# Reading a minibinder interface on a plant UBX domain

The surface this binder covers is a patch of strands and loops, with positively charged side chains on one part and a proline and isoleucines on another. It belongs to the UBX domain of putative plant UBX domain-containing protein 15 from Arabidopsis thaliana.

Target sequence: DRSVVCSISVRFPNGRRKQRKFLKSEPVQLLWSFCYSHMDESDNKAFKLVQAIPGASKTLDYGAEASFDQYGIANSIISVT

Starting minibinder, 84 residues: SSKKEILRMMRKVLEQGKEMVRRAGGKEEDVEKMSKGHMKAMKRVEDMPEDADEDVLDEAKDKAFDEFSAAVEKVVKEVEAAQQ

Here is the predicted structure of the unmutated complex.
């Protein structure tokens, strides 16, 4: 149900793309956990998440204590850098 | 379905681009002209089969984003330059 669930499209450094569904009420920190679990071992840990915005970009705050909905990234395109 | 999720993402991108232009001081005519290409891209995705390959859908989404992002950037620069 789109009123409760959102999708995030993630682009990884190796060019792979993955989409993951989250509840809008879930803590946004789950996005980092998802990305970490899908990184190649050679990339090994440190990365940033950047929201793709037309004509711009926004680096996401790792320490944010917000849901996907509160943080405003529901249904967004995110790059792992 | 992957198609519906892709279209939701493309619509969010569309609204973000419109907001960017409006915040820069662009007129609604500028917003509408800039949006046409992205709306056509969304229509092409909408017309794809419901079982379309996810990679094809993702490629269409990413291409649309790149093109729209360039259009937004151009319009914002033009609007800002006009205001000095």
């Amino acid at each position: 149900d789109r009123s409760v669930v959102c999708s995030i499209s993630v682009r990884f450094p190796n060019g792979r793309r993955k989409q993951r569904k989250f509840l809008k009420s879930e803590p946004v920190q789950l996005l980092w956990s998802f990305c970490y679990s899908h990184m190649d071992e050679s990339d090994n840990k440190a990365f940033k998440l950047v929201q793709a915005i037309p004509g711009a970009s926004k680096t996401l705050d790792y320490g944010a204590e917000a849901s996907f909905d509160q943080y405003g990234i529901a249904n967004s395109i995110i790059s792992v850098t | 379905s992957s198609k519906k999720e892709i279209l939701r993402m493309m619509r969010k991108v569309l609204e973000q681009g419109k907001e960017m232009v409006r915040r820069a001081g662009g007129k609604e005519e500028d917003v509408e002209k800039m949006s046409k290409g992205h709306m056509k891209a969304m229509k092409r995705v909408e017309d794809m089969p419901e079982d379309a390959d996810e990679d094809v859908l993702d490629e269409a989404k990413d291409k649309a984003f790149d093109e729209f992002s360039a259009a937004v950037e151009k319009v914002v620069k033009e609007v800002e330059a006009a205001q000095q």

On the binder's helix 1, E5 forms a salt bridge with target K21, M9 lies against the strands, and K12 hydrogen-bonds to target S76 and the backbone of target G72 and A74. On helix 3, D62 pairs with target R11 and R17. Binder V13, Q16, F65, F68, S69 and V72 surround target P54.

All structures and binding effects here are computed estimates that would need testing by experiment. Each round compares a variant with the parent sequence, the best design so far. Residues belong to the binder unless marked as the target's.

## Round 1: Q16F and F65L

With Q16F and F65L, predicted binding heads sharply downward. Q16 rests on target P54 in the parent sequence, and F65 covers target A52, I53 and P54. The variant has no reliable docking position. Adding bulk on one side of the proline while removing a ring on another may spoil the fit.

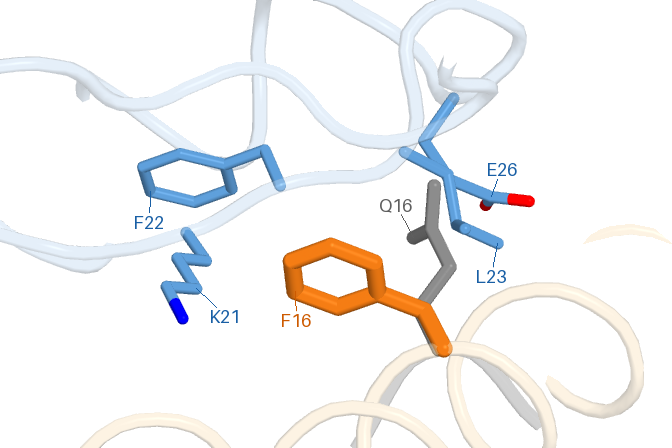
Q16F near target K21, F22, L23 and E26, with the old binder overlaid on the new pose (old side chain gray, new orange, target blue). Each close-up shows one of several predicted models, with close polar atoms joined by dashes; some don't hold up in repeat predictions, and the text doesn't count them.

## Round 2: E5R, D58T and F65I

For E5R, D58T and F65I, the model expects binding to fall steeply. The swaps reverse the charge facing target K21, remove an acid beside target R17 and Q19, and take away the F65 ring. Any could hurt, but the pose is too uncertain to tell.

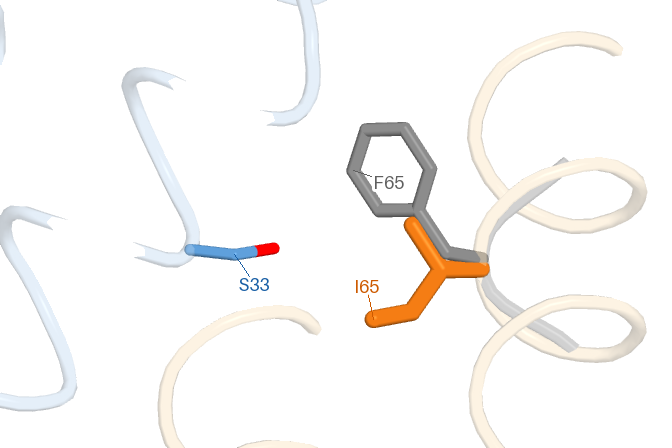
F65I near target S33, with the old binder overlaid on the new pose.

## Round 3: K12M, F65T and F68Y

Relative to the parent sequence, K12M, F65T and F68Y make a much poorer predicted binder, with no dependable pose. Methionine cannot donate lysine's hydrogen bonds to the target loop, while threonine and tyrosine bring hydroxyls to positions that touched the nonpolar target P54.

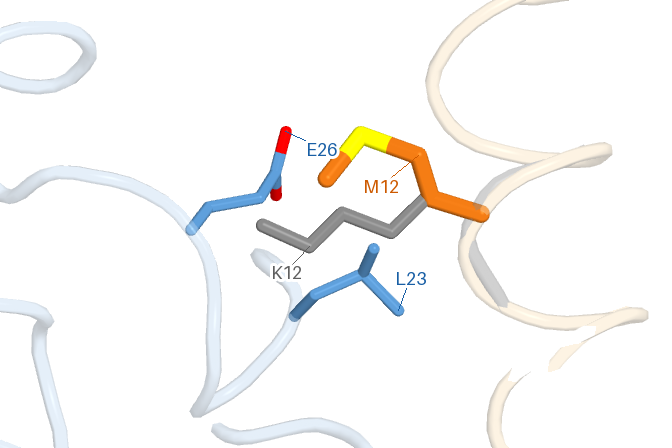
K12M near target L23 and E26, with the old binder superimposed.

## Round 4: Q16A and G17A

Q16A and G17A send predicted binding far downward, leaving the placement uncertain. On helix 1, one swap shortens a side chain touching target P54, and the other adds a methyl where glycine only grazes it. Space around this proline may be closely fitted.

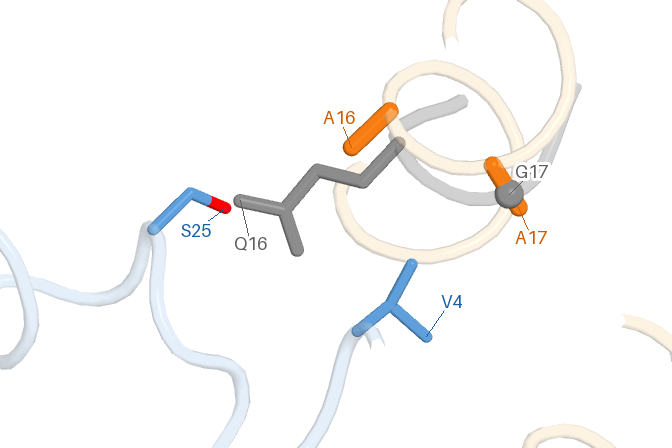
Q16A and G17A near target V4 and S25, with the old binder superimposed.

## Round 5: M20H, D62Q and S69Y

For M20H, D62Q and S69Y, binding is expected to drop sharply, and no clear pose emerges. M20 originally skims target P54 through A56. Glutamine cannot keep the salt bridges of D62, and tyrosine may be too large where S69 hydrogen-bonds to the target G55 backbone.

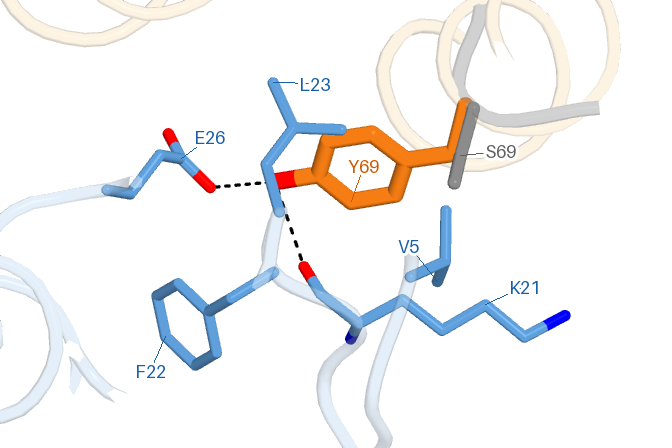
S69Y near target V5, K21, F22, L23 and E26, with the old binder superimposed.

## Round 6: G17W and V72F

G17W and V72F make a far weaker modelled binder than the parent sequence. Both put large rings where smaller residues border target P54. Crowding is plausible, though there is no trustworthy pose to confirm it.

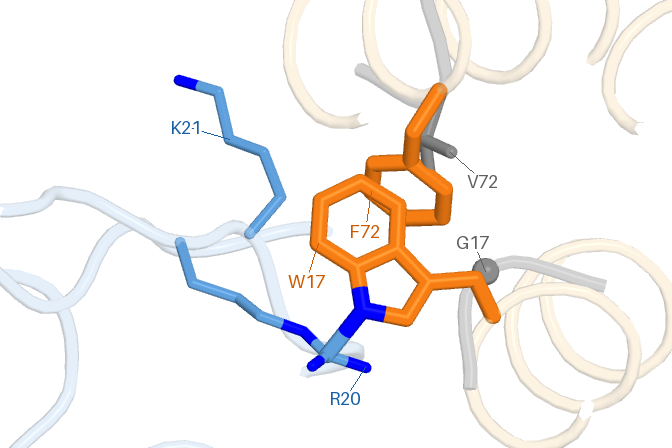
G17W and V72F near target R20 and K21, with the old binder superimposed.

## Round 7: K12R and S69E

The predicted direction for K12R and S69E is steeply downward, with docking unresolved. Arginine keeps the charge at the target G72 loop but changes shape. Glutamate puts a longer, charged group where serine fits against target P54 and G55.

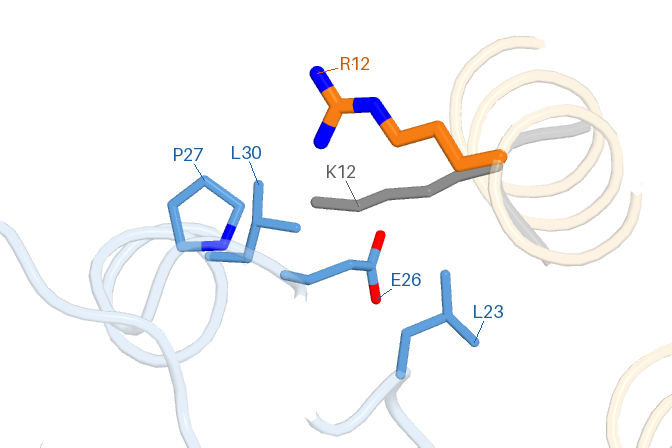
K12R near target L23, E26, P27 and L30, with the old binder superimposed.

## Round 8: D58E and F68L

For D58E and F68L, the model expects binding to hold. E58 keeps the hydrogen bond to target Q19 and trades packing against target R17 for a backbone hydrogen bond. L68 still touches target P54, suggesting that this position needs no ring. Neither swap is kept.

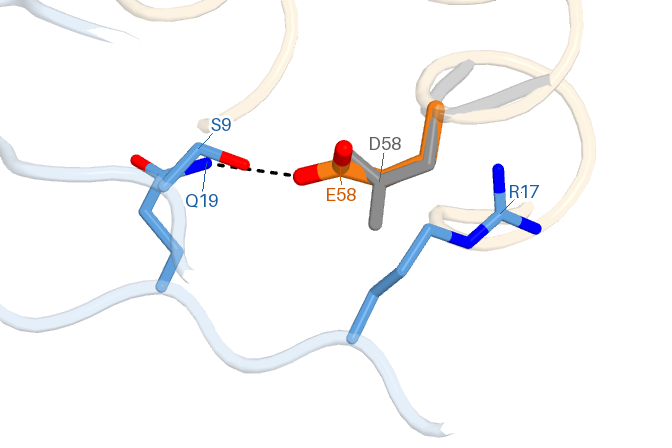
D58E with target S9, R17 and Q19.

## Round 9: V13I and Q83E

V13I and Q83E give a roughly equivalent predicted binder. The larger I13 stays against target P54 and also reaches target I77, with no evident benefit. Position 83 has no lasting target contact either way. The starting design remains the parent sequence.

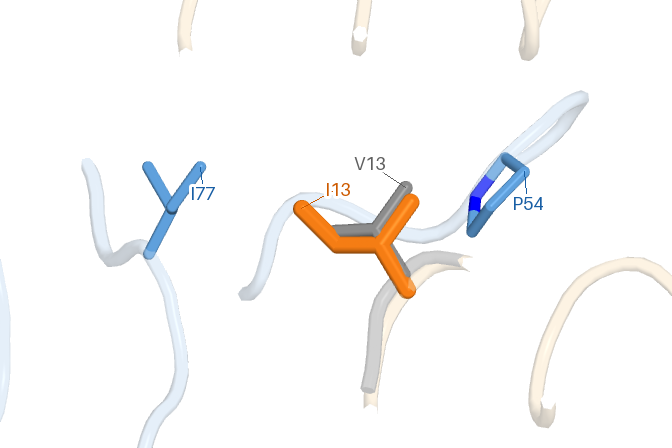
V13I with target P54 and I77.

## Round 10: K12N and M20W

With K12N and M20W, computed binding moves far downward. N12 hydrogen-bonds to the target N75 backbone but gives up lysine's bonds to target G72, A74 and S76. W20 lies against target P54 and G55, which methionine only brushed. Lost reach at position 12 is a plausible cause, although tryptophan may contribute.

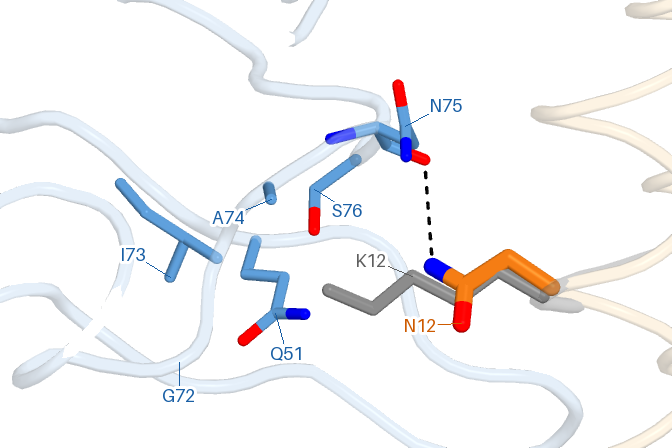
K12N with target Q51 and G72 through S76.

## Round 11: R8A, E59D and D62Y

For R8A, E59D and D62Y, the model expects binding to rise. Y62 exchanges salt bridges for packing against target R11, R17 and I77, while D59 and the unchanged D58 now pair with target R17. A8 removes a positive charge near target R2.

Arginine offers a flat face and a hydrocarbon stem as well as charge, so a ring with acids nearby may suit this patch. All three swaps carry forward and share the credit.

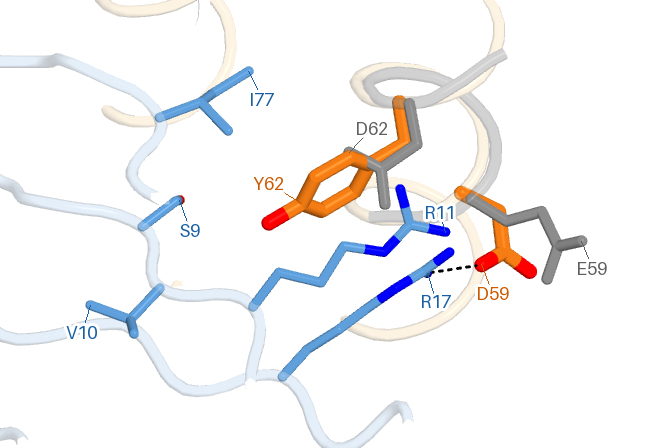
D62Y and E59D with target S9, V10, R11, R17 and I77.

## Round 12: K4Q and E5D

Relative to the new parent sequence, K4Q and E5D make a better predicted binder. D5 loses glutamate's hydrogen bond to target Q19 but forms salt bridges with target R2 as well as K21. Q4 settles against target R2, whereas lysine had no stable partner. Removing a positive charge may help that arginine approach. Both swaps are kept.

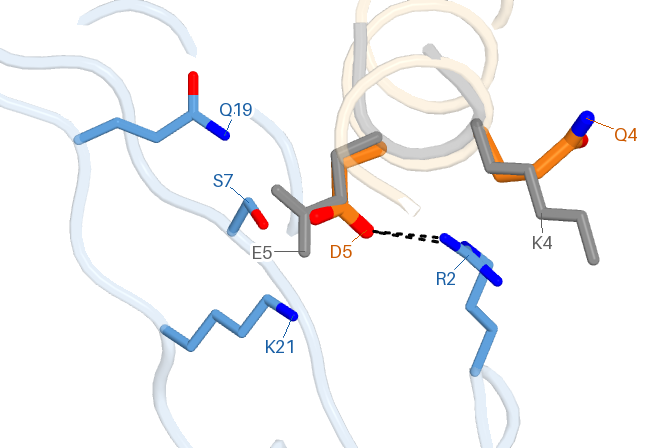
E5D and K4Q with target R2, S7, Q19 and K21.

## Round 13: S2F and R23A

S2F and R23A move predicted binding upward. Near the start of helix 1, F2 rests against target Q19, where serine had no lasting contact, and elsewhere Y62 gains a hydrogen bond to target S9. Position 23 stays off the interface, though alanine could affect the helix. The added packing may explain the gain, and both swaps join the parent sequence.

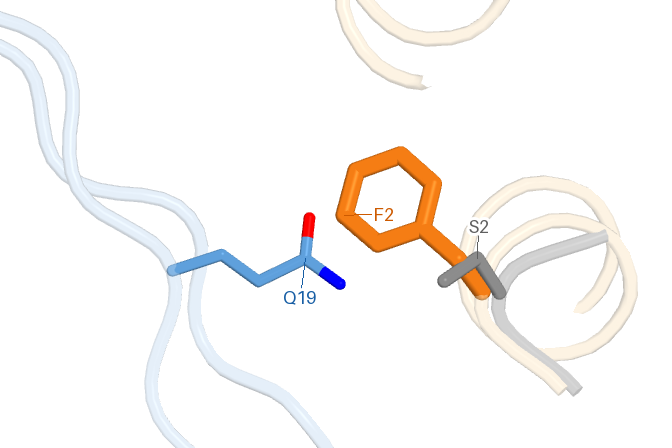
S2F with target Q19.

## Round 14: Q4Y and D5W

For Q4Y and D5W, binding is expected to stay level. Y4 still touches target R2, while W5 replaces salt bridges with packing across target R2, V5, C6, S7 and K21. Surface coverage may offset the lost charge pairing. The parent sequence stays.

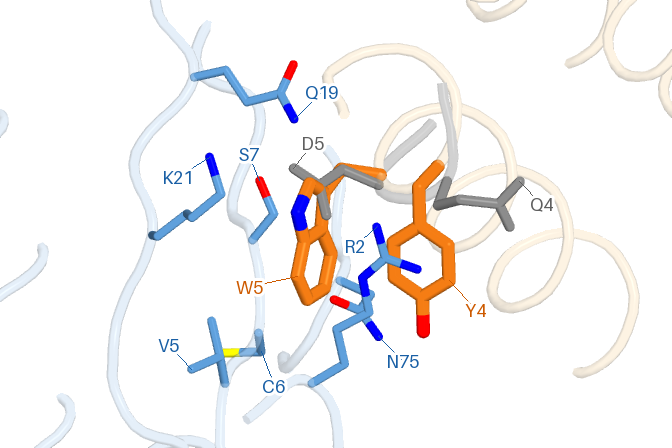
D5W and Q4Y with target R2, V5, C6, S7 and K21.

## Round 15: D5T and Q16F

D5T and Q16F make a much poorer modelled binder, without a settled pose. Threonine cannot form salt bridges with target R2 and K21, and phenylalanine may crowd the place Q16 occupies against target I53 and P54. Since round 14 tolerates losing the acid, suspicion leans toward Q16F.

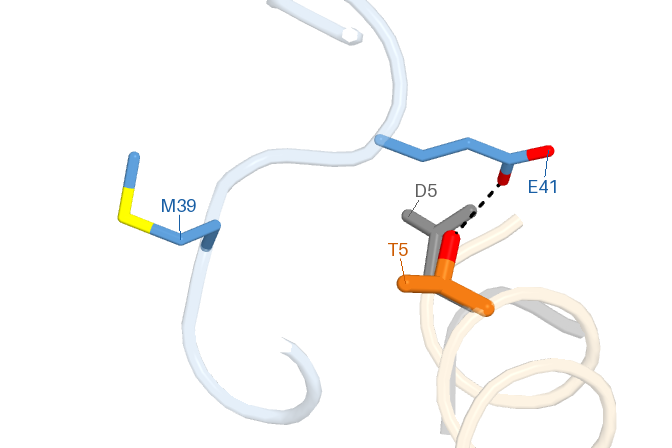
D5T near target M39 and E41, with the old binder superimposed.

## Round 16: K61F and Y62D

K61F and Y62D point predicted binding downward. Both positions lose their hydrogen bonds to target S9, although F61 still touches target I77. D62 regains salt bridges with target R11 and R17, which apparently do not make up for the lost bonds and tyrosine packing.

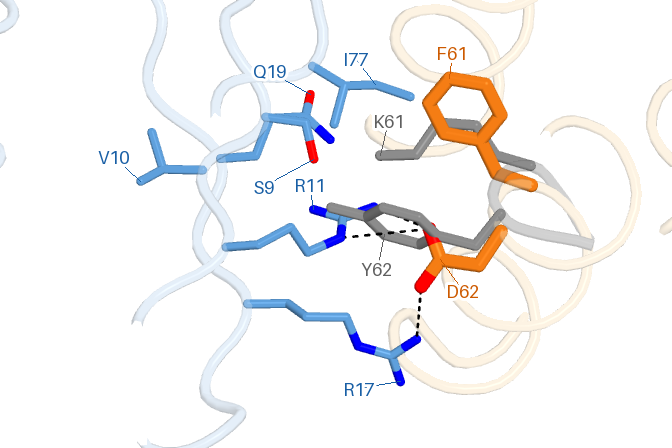
Y62D and K61F with target S9, R11, R17 and I77.

## Round 17: Y62D and S69R

For Y62D and S69R, the model expects a large fall in binding and finds no convincing placement. The tyrosine ring is gone, and a long, charged side chain replaces serine beside target P54 and G55. Every larger residue tried at position 69 accompanies a steep predicted loss, suggesting limited room.

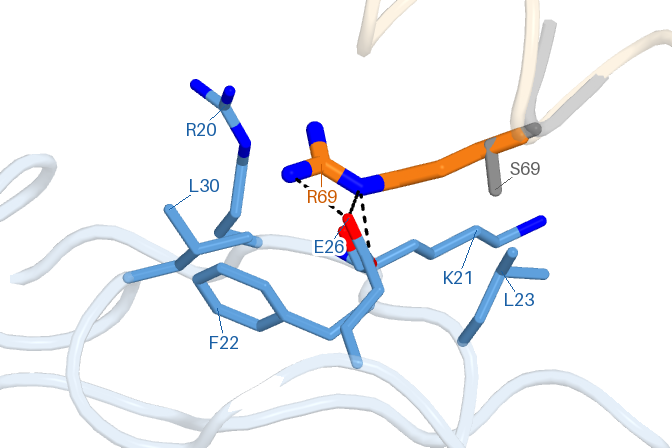
S69R near target R20 through L23, E26 and L30, with the old binder superimposed.

## Round 18: K3R, K12R and Y62D

Relative to the parent sequence, K3R, K12R and Y62D make a poorer predicted binder. Position 3 remains off the interface, and R12 preserves the hydrogen bonds to target G72, A74 and S76. D62 pairs with target R17 but loses tyrosine's packing and its bond to target S9, the likeliest cost.

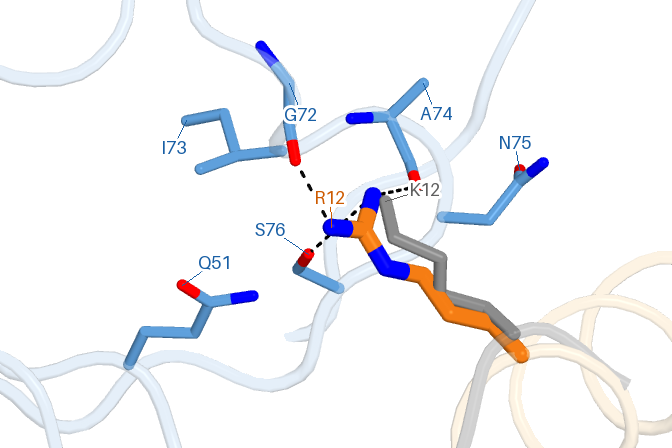
K12R with target Q51 and G72 through S76.

## Round 19: Q4E, V13T and K61L

Q4E, V13T and K61L leave predicted binding about where it is. E4 only brushes target R2, and T13 keeps valine's contact with target P54. L61 retains packing against target I77 without lysine's hydrogen bond to target S9. New D5 hydrogen bonds to target S7 and Q19 may compensate. These swaps are not kept.

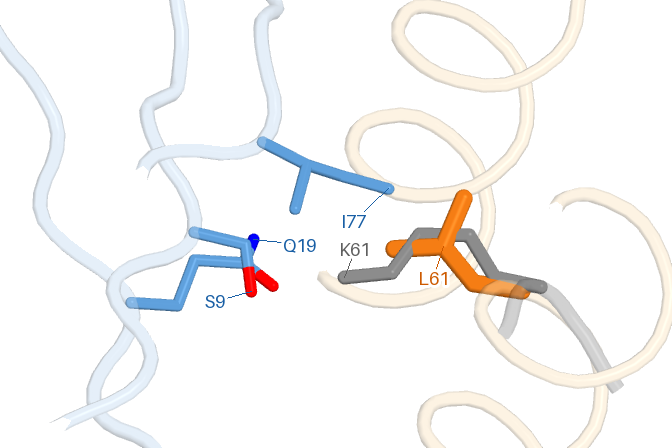
K61L with target S9, Q19 and I77.

## The resulting design

The best design is that of round 13, carrying S2F, K4Q, E5D, R8A, R23A, E59D and D62Y. It is predicted to bind far better than the start, with a confidently modelled interface.

Its sequence: SFKQDILAMMRKVLEQGKEMVRAAGGKEEDVEKMSKGHMKAMKRVEDMPEDADEDVLDDAKYKAFDEFSAAVEKVVKEVEAAQQ

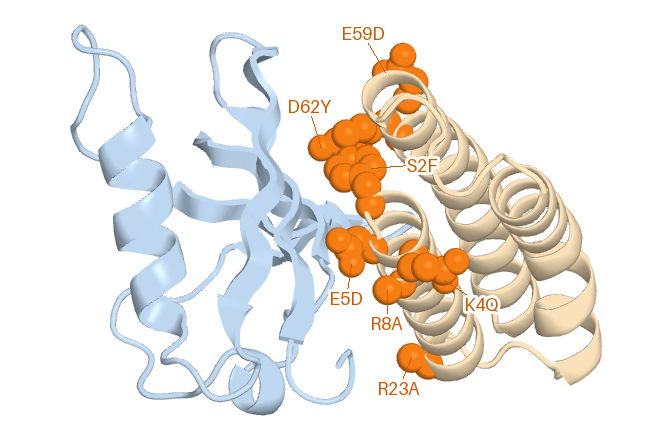
The whole final complex, with the target pale blue, the binder pale orange and side chains that differ from the start as orange spheres.

## What this target wants

The predictions favor a close fit around target P54, with aromatic F65, moderately sized Q16 and V72, and small G17 and S69. Positions 13 and 68 accept modest changes. Target G72, A74 and S76 appear to want a long hydrogen-bond donor at position 12, such as lysine.

Along the strands, the predictions favor tyrosine at 62, acids at 58 and 59 beside target R17, and phenylalanine at 2 against target Q19. Near target R2 and K21, they favor a neutral or acidic residue at 4, with aspartate or a broad ring at 5.

They argue against crowding the proline, shrinking F65, shortening K12 or returning Y62 to aspartate. Because every swap is tested alongside others, these preferences remain inferences.